The starting design was a 126-residue nanobody (VHH) that sat against a DUF6287 domain-containing protein from Streptococcus, making contact through CDR2 and CDR3. All structures and changes in binding described here were computed, and none was checked by experiment.

Target sequence: MNIEEILAGDFSSIAGTWENDYEERLVFDDKGLVSETYQVTLTTALAEGGFLSTQFEPIRALVGGALIRFIPSGIDASNPDTQDRSKHFKDRIWLSQSNGDLAFAREFYYKID

Starting nanobody: EVQLVESGGGLVQPGGSLRLSCAASGFTLSSYVMSWVRQAPGKGLEWIGRITYRGDTRYNPSLKSLVTISRDNSKNTLYLQMNSLRAEDTATYYCARHDDNYPFHLLSPLNGIDYWGQGTTVTVSS

Structure prediction before any mutation:
Amino acid sequence: MNIEEILAGDFSSIAGTWENDYEERLVFDDKGLVSETYQVTLTTALAEGGFLSTQFEPIRALVGGALIRFIPSGIDASNPDTQDRSKHFKDRIWLSQSNGDLAFAREFYYKID
Amino acid sequence: EVQLVESGGGLVQPGGSLRLSCAASGFTLSSYVMSWVRQAPGKGLEWIGRITYRGDTRYNPSLKSLVTISRDNSKNTLYLQMNSLRAEDTATYYCARHDDNYPFHLLSPLNGIDYWGQGTTVTVSS
Repeated sequence: MNIEEILAGDFSSIAGTWENDYEERLVFDDKGLVSETYQVTLTTALAEGGFLSTQFEPIRALVGGALIRFIPSGIDASNPDTQDRSKHFKDRIWLSQSNGDLAFAREFYYKID
Repeated sequence: EVQLVESGGGLVQPGGSLRLSCAASGFTLSSYVMSWVRQAPGKGLEWIGRITYRGDTRYNPSLKSLVTISRDNSKNTLYLQMNSLRAEDTATYYCARHDDNYPFHLLSPLNGIDYWGQGTTVTVSS
């Protein structure tokens, strides 16, 4: 996972299928999210603490998105209010509707291919 | 081409049971999260439940005791078993396929549907 490349619009380092413990999936190619329904946009992207945060949103709607985080292996994404309970030795992706909700290990996506 | 064809609807007495089928073609059913959705006459869409890639099911809490979703991968067919049917269960029932990128722990179960069946009508009449 290369967050500098992703911030520049190159998703090659994360291309493939990612899955969490709920069997929810995210599919990327070199250009971004492979979806007719949703997109990952970079207009509000913030690289801070060694990981990238941006928006996961519907293509056709103005509202109804989530915050997506791309977290490289070895990075602890904990903040003062919330502990990162994911597998820190792996690249992982996290979706939430708030900045403070890193508490649930089952919600982190790991590459399955 | 992707197709979803529901069948098994019809007239049923209150307290009766019915199994709906959804025959999928143009894709492997178990490679997608699949939902059942219904629409009563003059009402909005109501999500019934979904089945994941490995067969985990989740239901609308108001319907959980009345419905069971299953699939037969060898027939590429999704099922909805309904029991103890009531007049308020009168609706058109749809099989729906979710986009691969559907985070159902965050978003409405009605989001991210990329293909709908044409529906099958169930009438529960005393």

Residues are numbered sequentially along each chain, not by an antibody scheme. In CDR2, T52, Y53 and R54 gathered around target E23. In CDR3, D99 and N101 hydrogen bonded to the target, F104 and H105 lay against target E24, and P103, L106 and L107 rested on a surface that included target Y38, F56 and L95. Each design was made from the best one so far, the incumbent, and compared with it.

The mutation L107I was expected to hurt binding. Leucine at this CDR3 position had rested against target Y38, and the isoleucine design could not be placed on the target with confidence. The two side chains are equal in size but branch at different carbons, so shape probably mattered here as well as hydrophobicity.

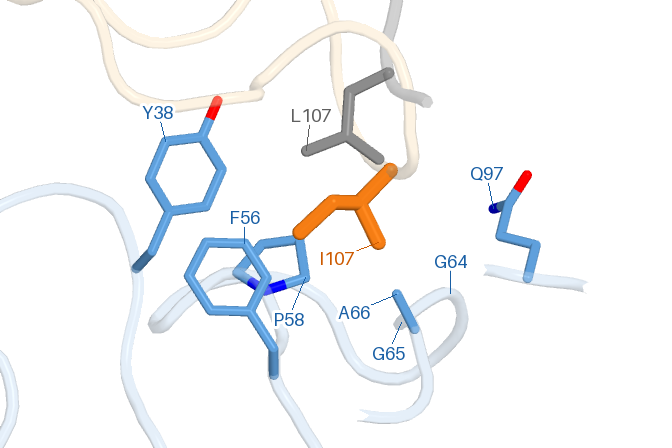
L107I near target Y38, F56 and Q97, with the old side chain in gray, the new one in orange and target residues in blue. Throughout, dashed lines are the polar contacts of just the one model drawn; the text counts only contacts that most of the models share.

With Y53D, in CDR2, predicted binding was far weaker. The tyrosine had lain across target E23 and R25, and no reliable pose emerged without it. Aspartate offers much less surface for covering those long side chains, and its charge may have been a further burden beside target E23.

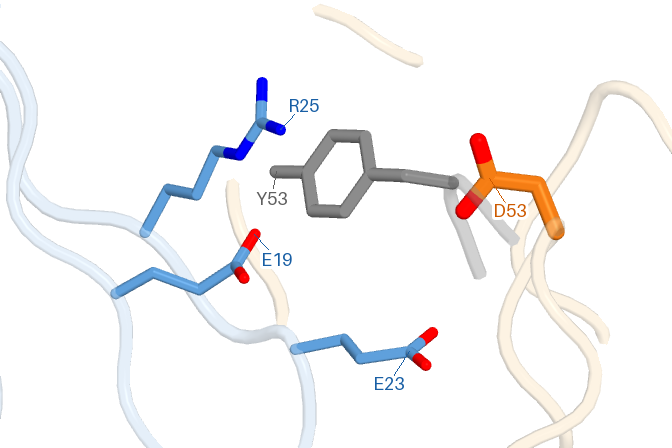
Y53D beside target E19, E23 and R25.

Y102K was predicted to destabilize the complex severely. This CDR3 tyrosine had only grazed target E24 and R25, and the placement of the lysine design was uncertain. Such light contacts did not explain so large a loss, although the ring may have helped to shape the loop.

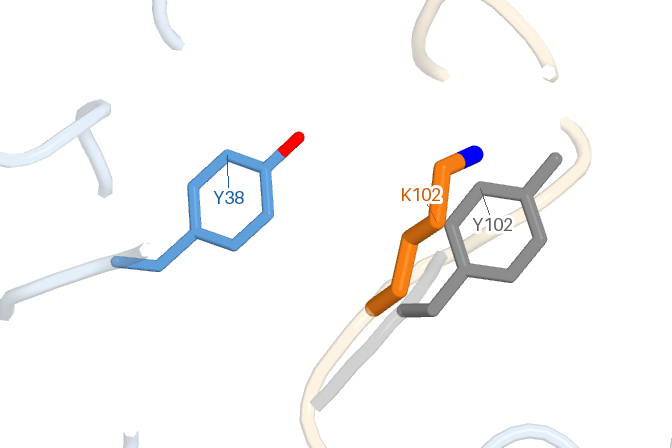
Y102K shown with target Y38.

The Y53V design was expected to be a much weaker binder. It gave no trustworthy model of the complex. Valine is hydrophobic and uncharged, yet it fared like aspartate, which suggested that the shared problem was losing the broad ring over target E23 and R25.

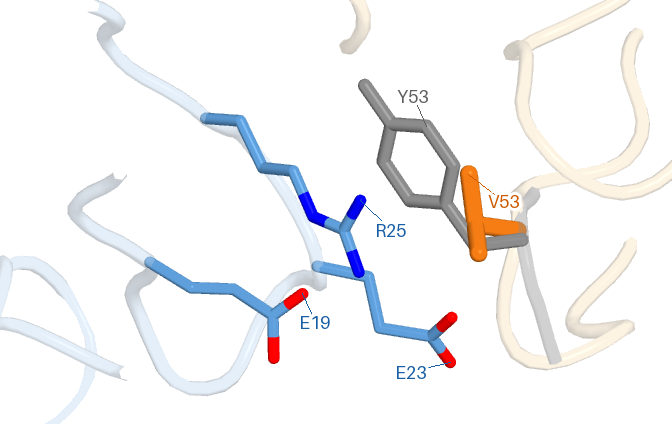
Y53V laid onto the incumbent's pose, with target E19, E23 and R25.

N101L, in CDR3, made predicted binding far weaker. The asparagine had nestled against target L26, L33 and S35 while hydrogen bonding to the backbone of target V27 and V34. Leucine is roughly similar in shape but has no amide to make those bonds, a likely reason that this design found no convincing position.

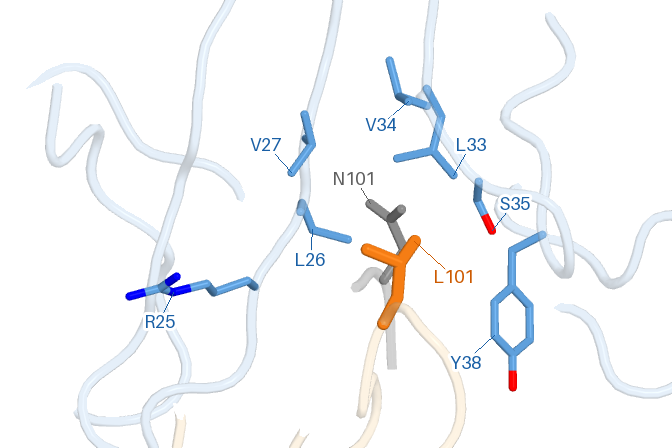
N101L among target L26, V27, L33, V34 and S35.

N101I was also expected to hurt, though less severely than leucine. Its binding geometry was again unresolved. Neither aliphatic side chain could replace the bonds to target V27 and V34, so the site appeared to need a polar group despite the leucines lining it.

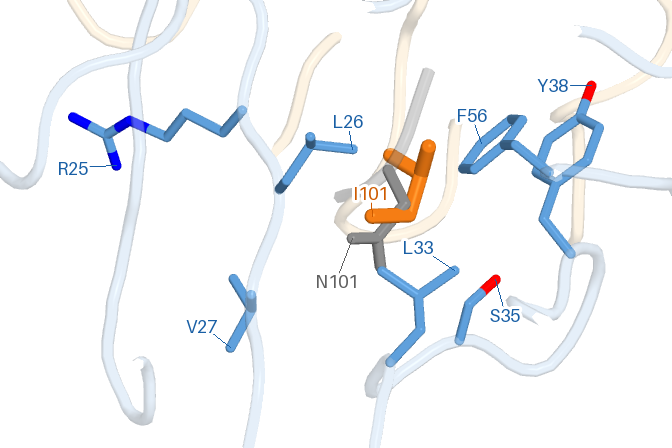
N101I with target L26, V27, L33 and Y38.

For Y53K, the prediction was a strongly destabilized complex. No dependable pose showed what replaced the tyrosine's packing against target E23 and R25. A positive charge might seem suited to the nearby glutamates, but acidic, aliphatic and basic replacements had all done badly, pointing again to the tyrosine ring.

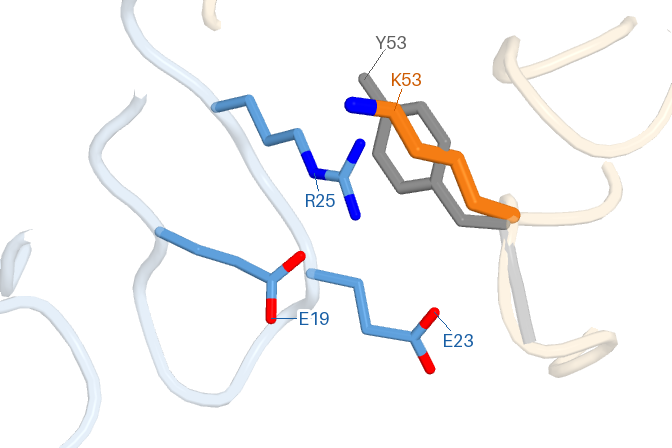
Y53K superimposed on the incumbent's pose, near target E19, E23 and R25.

D99E, in CDR3, was expected to help, and this design became the incumbent. Glutamate kept the aspartate's hydrogen bonds to target S35 and T37, but gave up the packing against them and a bond to the backbone of target E36. Elsewhere, binder N101 gained a backbone-to-backbone hydrogen bond with target R25, binder Y102 met target Y38, and binder L107 moved from target Y38 to Q97. The extra methylene may have let the loop settle better while staying anchored.

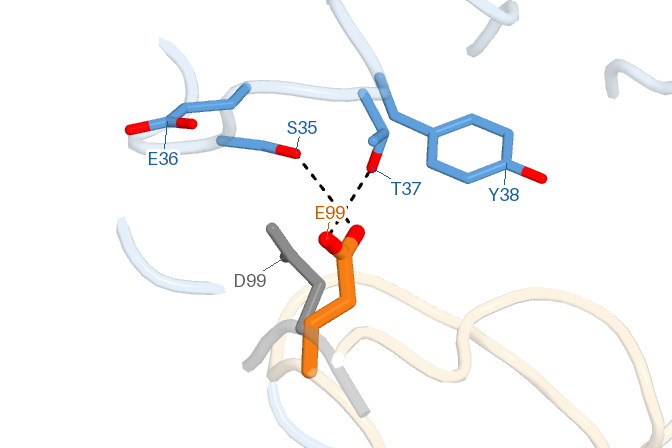
D99E alongside target S35, E36, T37 and Y38.

Adding R54K to the new incumbent weakened predicted binding. The CDR2 arginine had formed salt bridges with target E19 and E23, despite lying near the positive target R25. Lysine kept the packing and backbone hydrogen bond to target E23 but made neither bridge, and binder L107 lost touch with target Q97. Charge alone seemed insufficient without the reach and breadth of the guanidinium group.

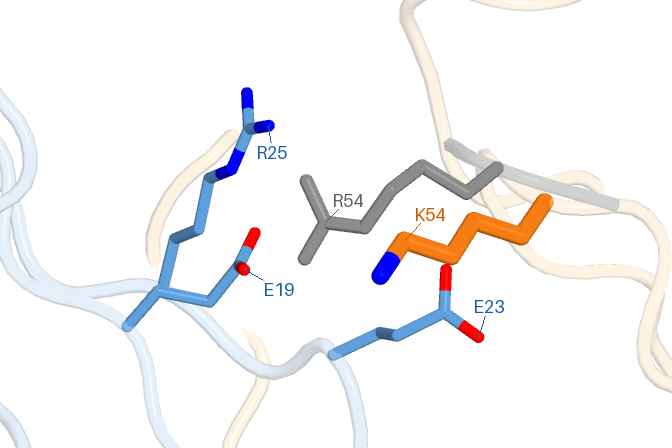
R54K next to target E19, E23 and R25.

P103V was predicted to stabilize the complex and was carried forward with D99E. The CDR3 proline had contacted target F56 and L95, and valine held both while adding target Y38. Binder Y102 shifted from target Y38 to E24 and took over the backbone bond with target R25 from binder N101, which also lost its packing against target S35. Valine plausibly filled this hydrophobic patch better, and removing the proline ring may have freed the neighboring backbone to pair differently with the target strand.

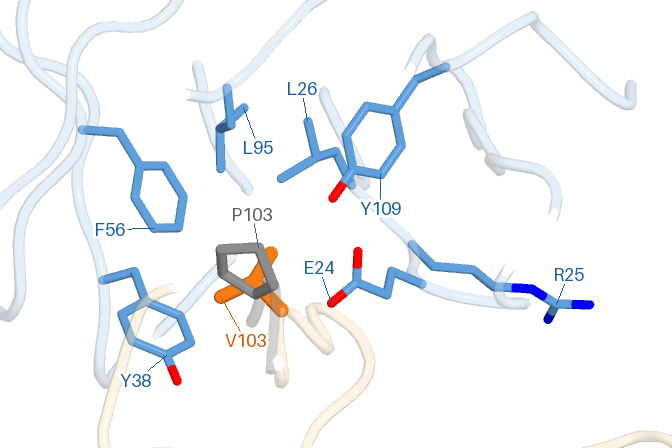
P103V with target Y38, F56, L95 and Y109.

Predicted binding fell sharply with R54E. The mutation put a negative charge where arginine had bridged target E19 and E23, and the resulting complex could not be modelled reliably. Loss of the bridges, as with lysine, was probably compounded by repulsion.

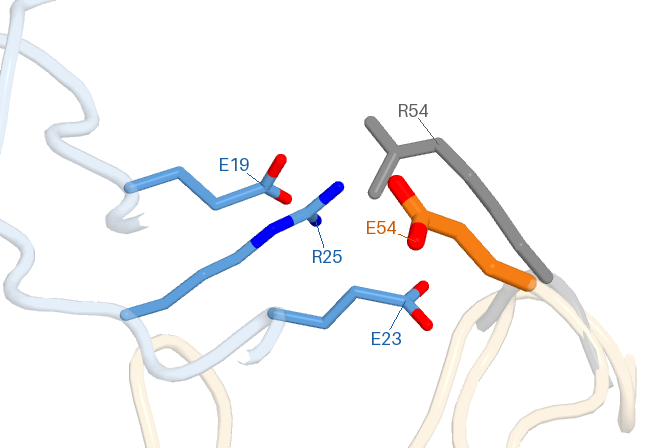
R54E overlaid on the incumbent's pose, with target E19, E23 and R25.

H105E left predicted binding about the same, so the incumbent kept its histidine. Both residues at this CDR3 position leaned on target E24 and made a backbone hydrogen bond with it, but only histidine added a side-chain bond. That bond apparently contributed little overall, and an acidic residue was tolerated here.

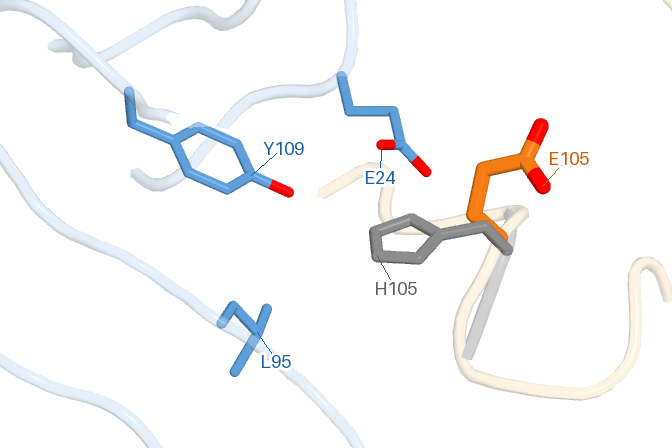
H105E near target E24, L95 and Y109.

The D56R design was expected to be a stronger binder, and it took over as the incumbent, retaining D99E and P103V. The CDR2 aspartate had made only marginal contact with target E23. Arginine formed a salt bridge with that glutamate and a hydrogen bond to the backbone of target D21. A long, positive side chain seemed a better match for this acidic stretch than a short, negative one.

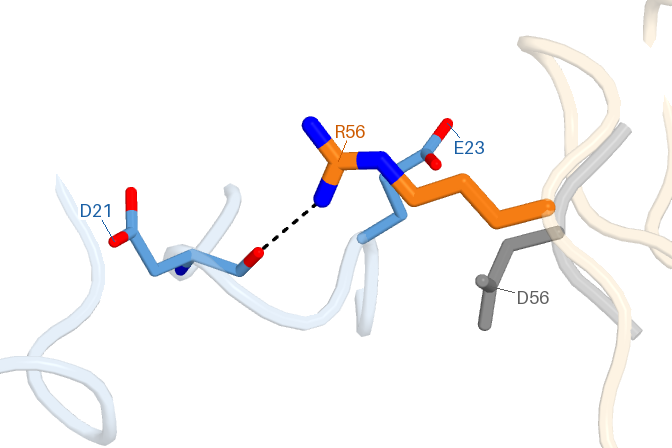
D56R beside target D21 and E23.

R54F was expected to hurt badly. Phenylalanine cannot reproduce the salt bridges to target E19 and E23, and the design had no well-defined pose. Even with binder R56 available nearby, position 54 appeared to need its own arginine, and aromatic bulk was no substitute.

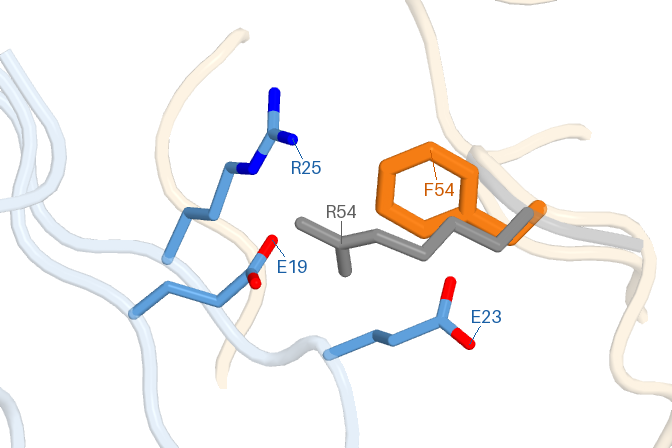
R54F shown with target E19, E23 and R25.

With E99A, the complex was predicted to be much less stable. In the incumbent, the glutamate hydrogen bonded to target S35 and T37 and by now also touched target Y38. Alanine is too short and nonpolar to do the same, and its design could not be positioned with any certainty. This supported the idea that a carboxylate anchored this end of CDR3.

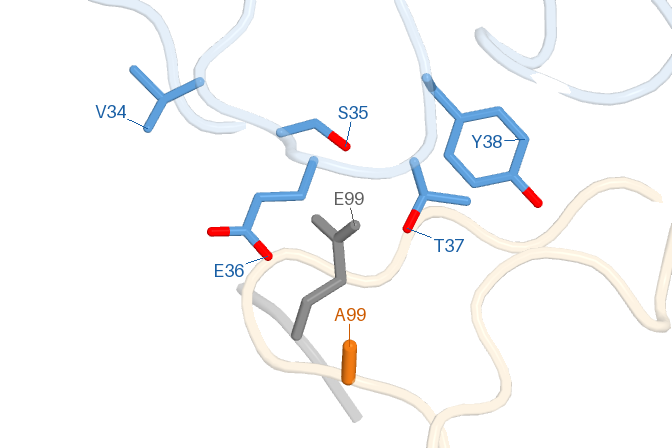
E99A with target S35, E36, T37 and Y38.

D100W gave weaker predicted binding. The CDR3 aspartate had scarcely reached target R25 and V27, whereas tryptophan lay against target V27, and binder N111 picked up a contact with target Y38. These added contacts did not account for the result, a reminder that more packing need not mean a better design.

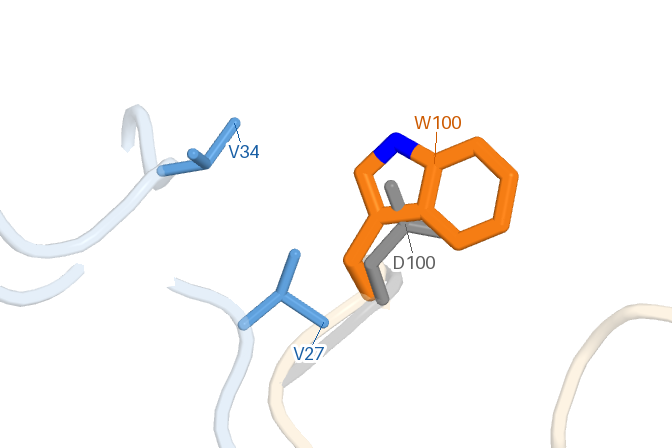
D100W near target V27 and V34.

R50Y, in CDR2, was predicted to destabilize the complex greatly. Arginine had only brushed target Y22, and tyrosine made no consistent contact with the target. The losses appeared in CDR3, where Y102 parted from target E24 and V103 from target Y38. The arginine may therefore have acted indirectly, by supporting the conformation of that loop.

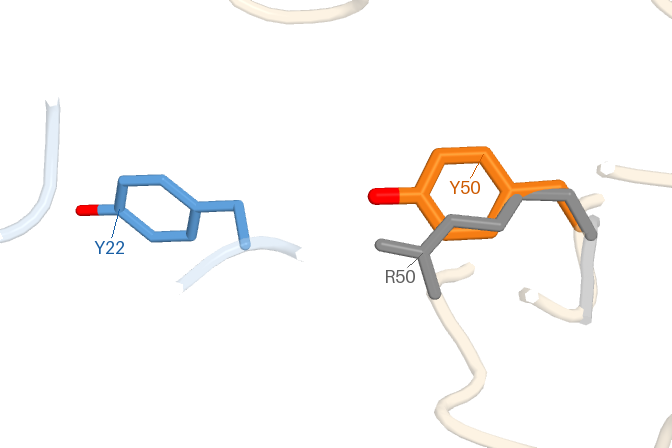
R50Y shown with target Y22.

The best design overall was D56R+D99E+P103V. It was expected to be a far stronger binder than the starting nanobody, and its interface was modelled with confidence.

Final nanobody: EVQLVESGGGLVQPGGSLRLSCAASGFTLSSYVMSWVRQAPGKGLEWIGRITYRGRTRYNPSLKSLVTISRDNSKNTLYLQMNSLRAEDTATYYCARHEDNYVFHLLSPLNGIDYWGQGTTVTVSS

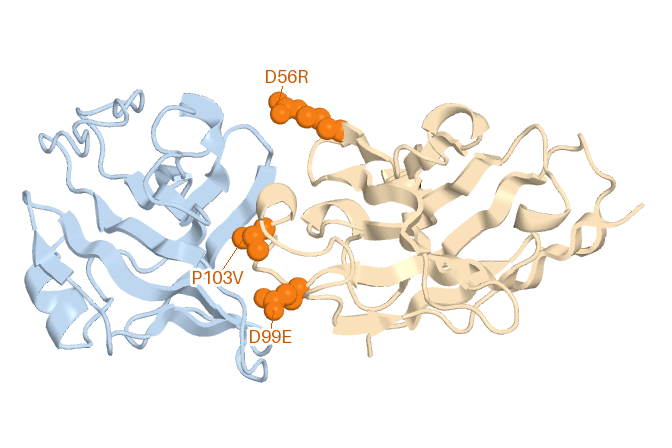
The whole final complex, with the target in pale blue, the binder in pale orange and the side chains of D56R+D99E+P103V as orange spheres.

Taken together, the predictions favored a binder that met the acidic stretch of target E19, D21 and E23 with arginines at CDR2 positions 54 and 56, while binder T52 hydrogen bonded to target E23 and binder Y53 covered target E23 and R25. In CDR3 they favored polar anchors of the right reach: glutamate at 99 for target S35 and T37, and asparagine at 101 for the backbone of target V27 and V34. Binder Y102, F104 and H105 added backbone hydrogen bonds with target E24 and R25. The hydrophobic patch of target Y38, F56 and L95 was best served, among the residues tried, by valine at 103, accompanied by leucines at 106 and 107.

The predictions argued against replacing the binder's tyrosine at 53, putting aliphatic residues at 101, cutting 99 back to alanine or placing tryptophan at 100. Even the conservative R54K and L107I were disfavored, and R50 and Y102 were worth keeping although their contacts had looked slight. Position 105 accepted glutamate with little predicted change, but beside target E23, at binder positions 53, 54 and 56, negative charge was best avoided.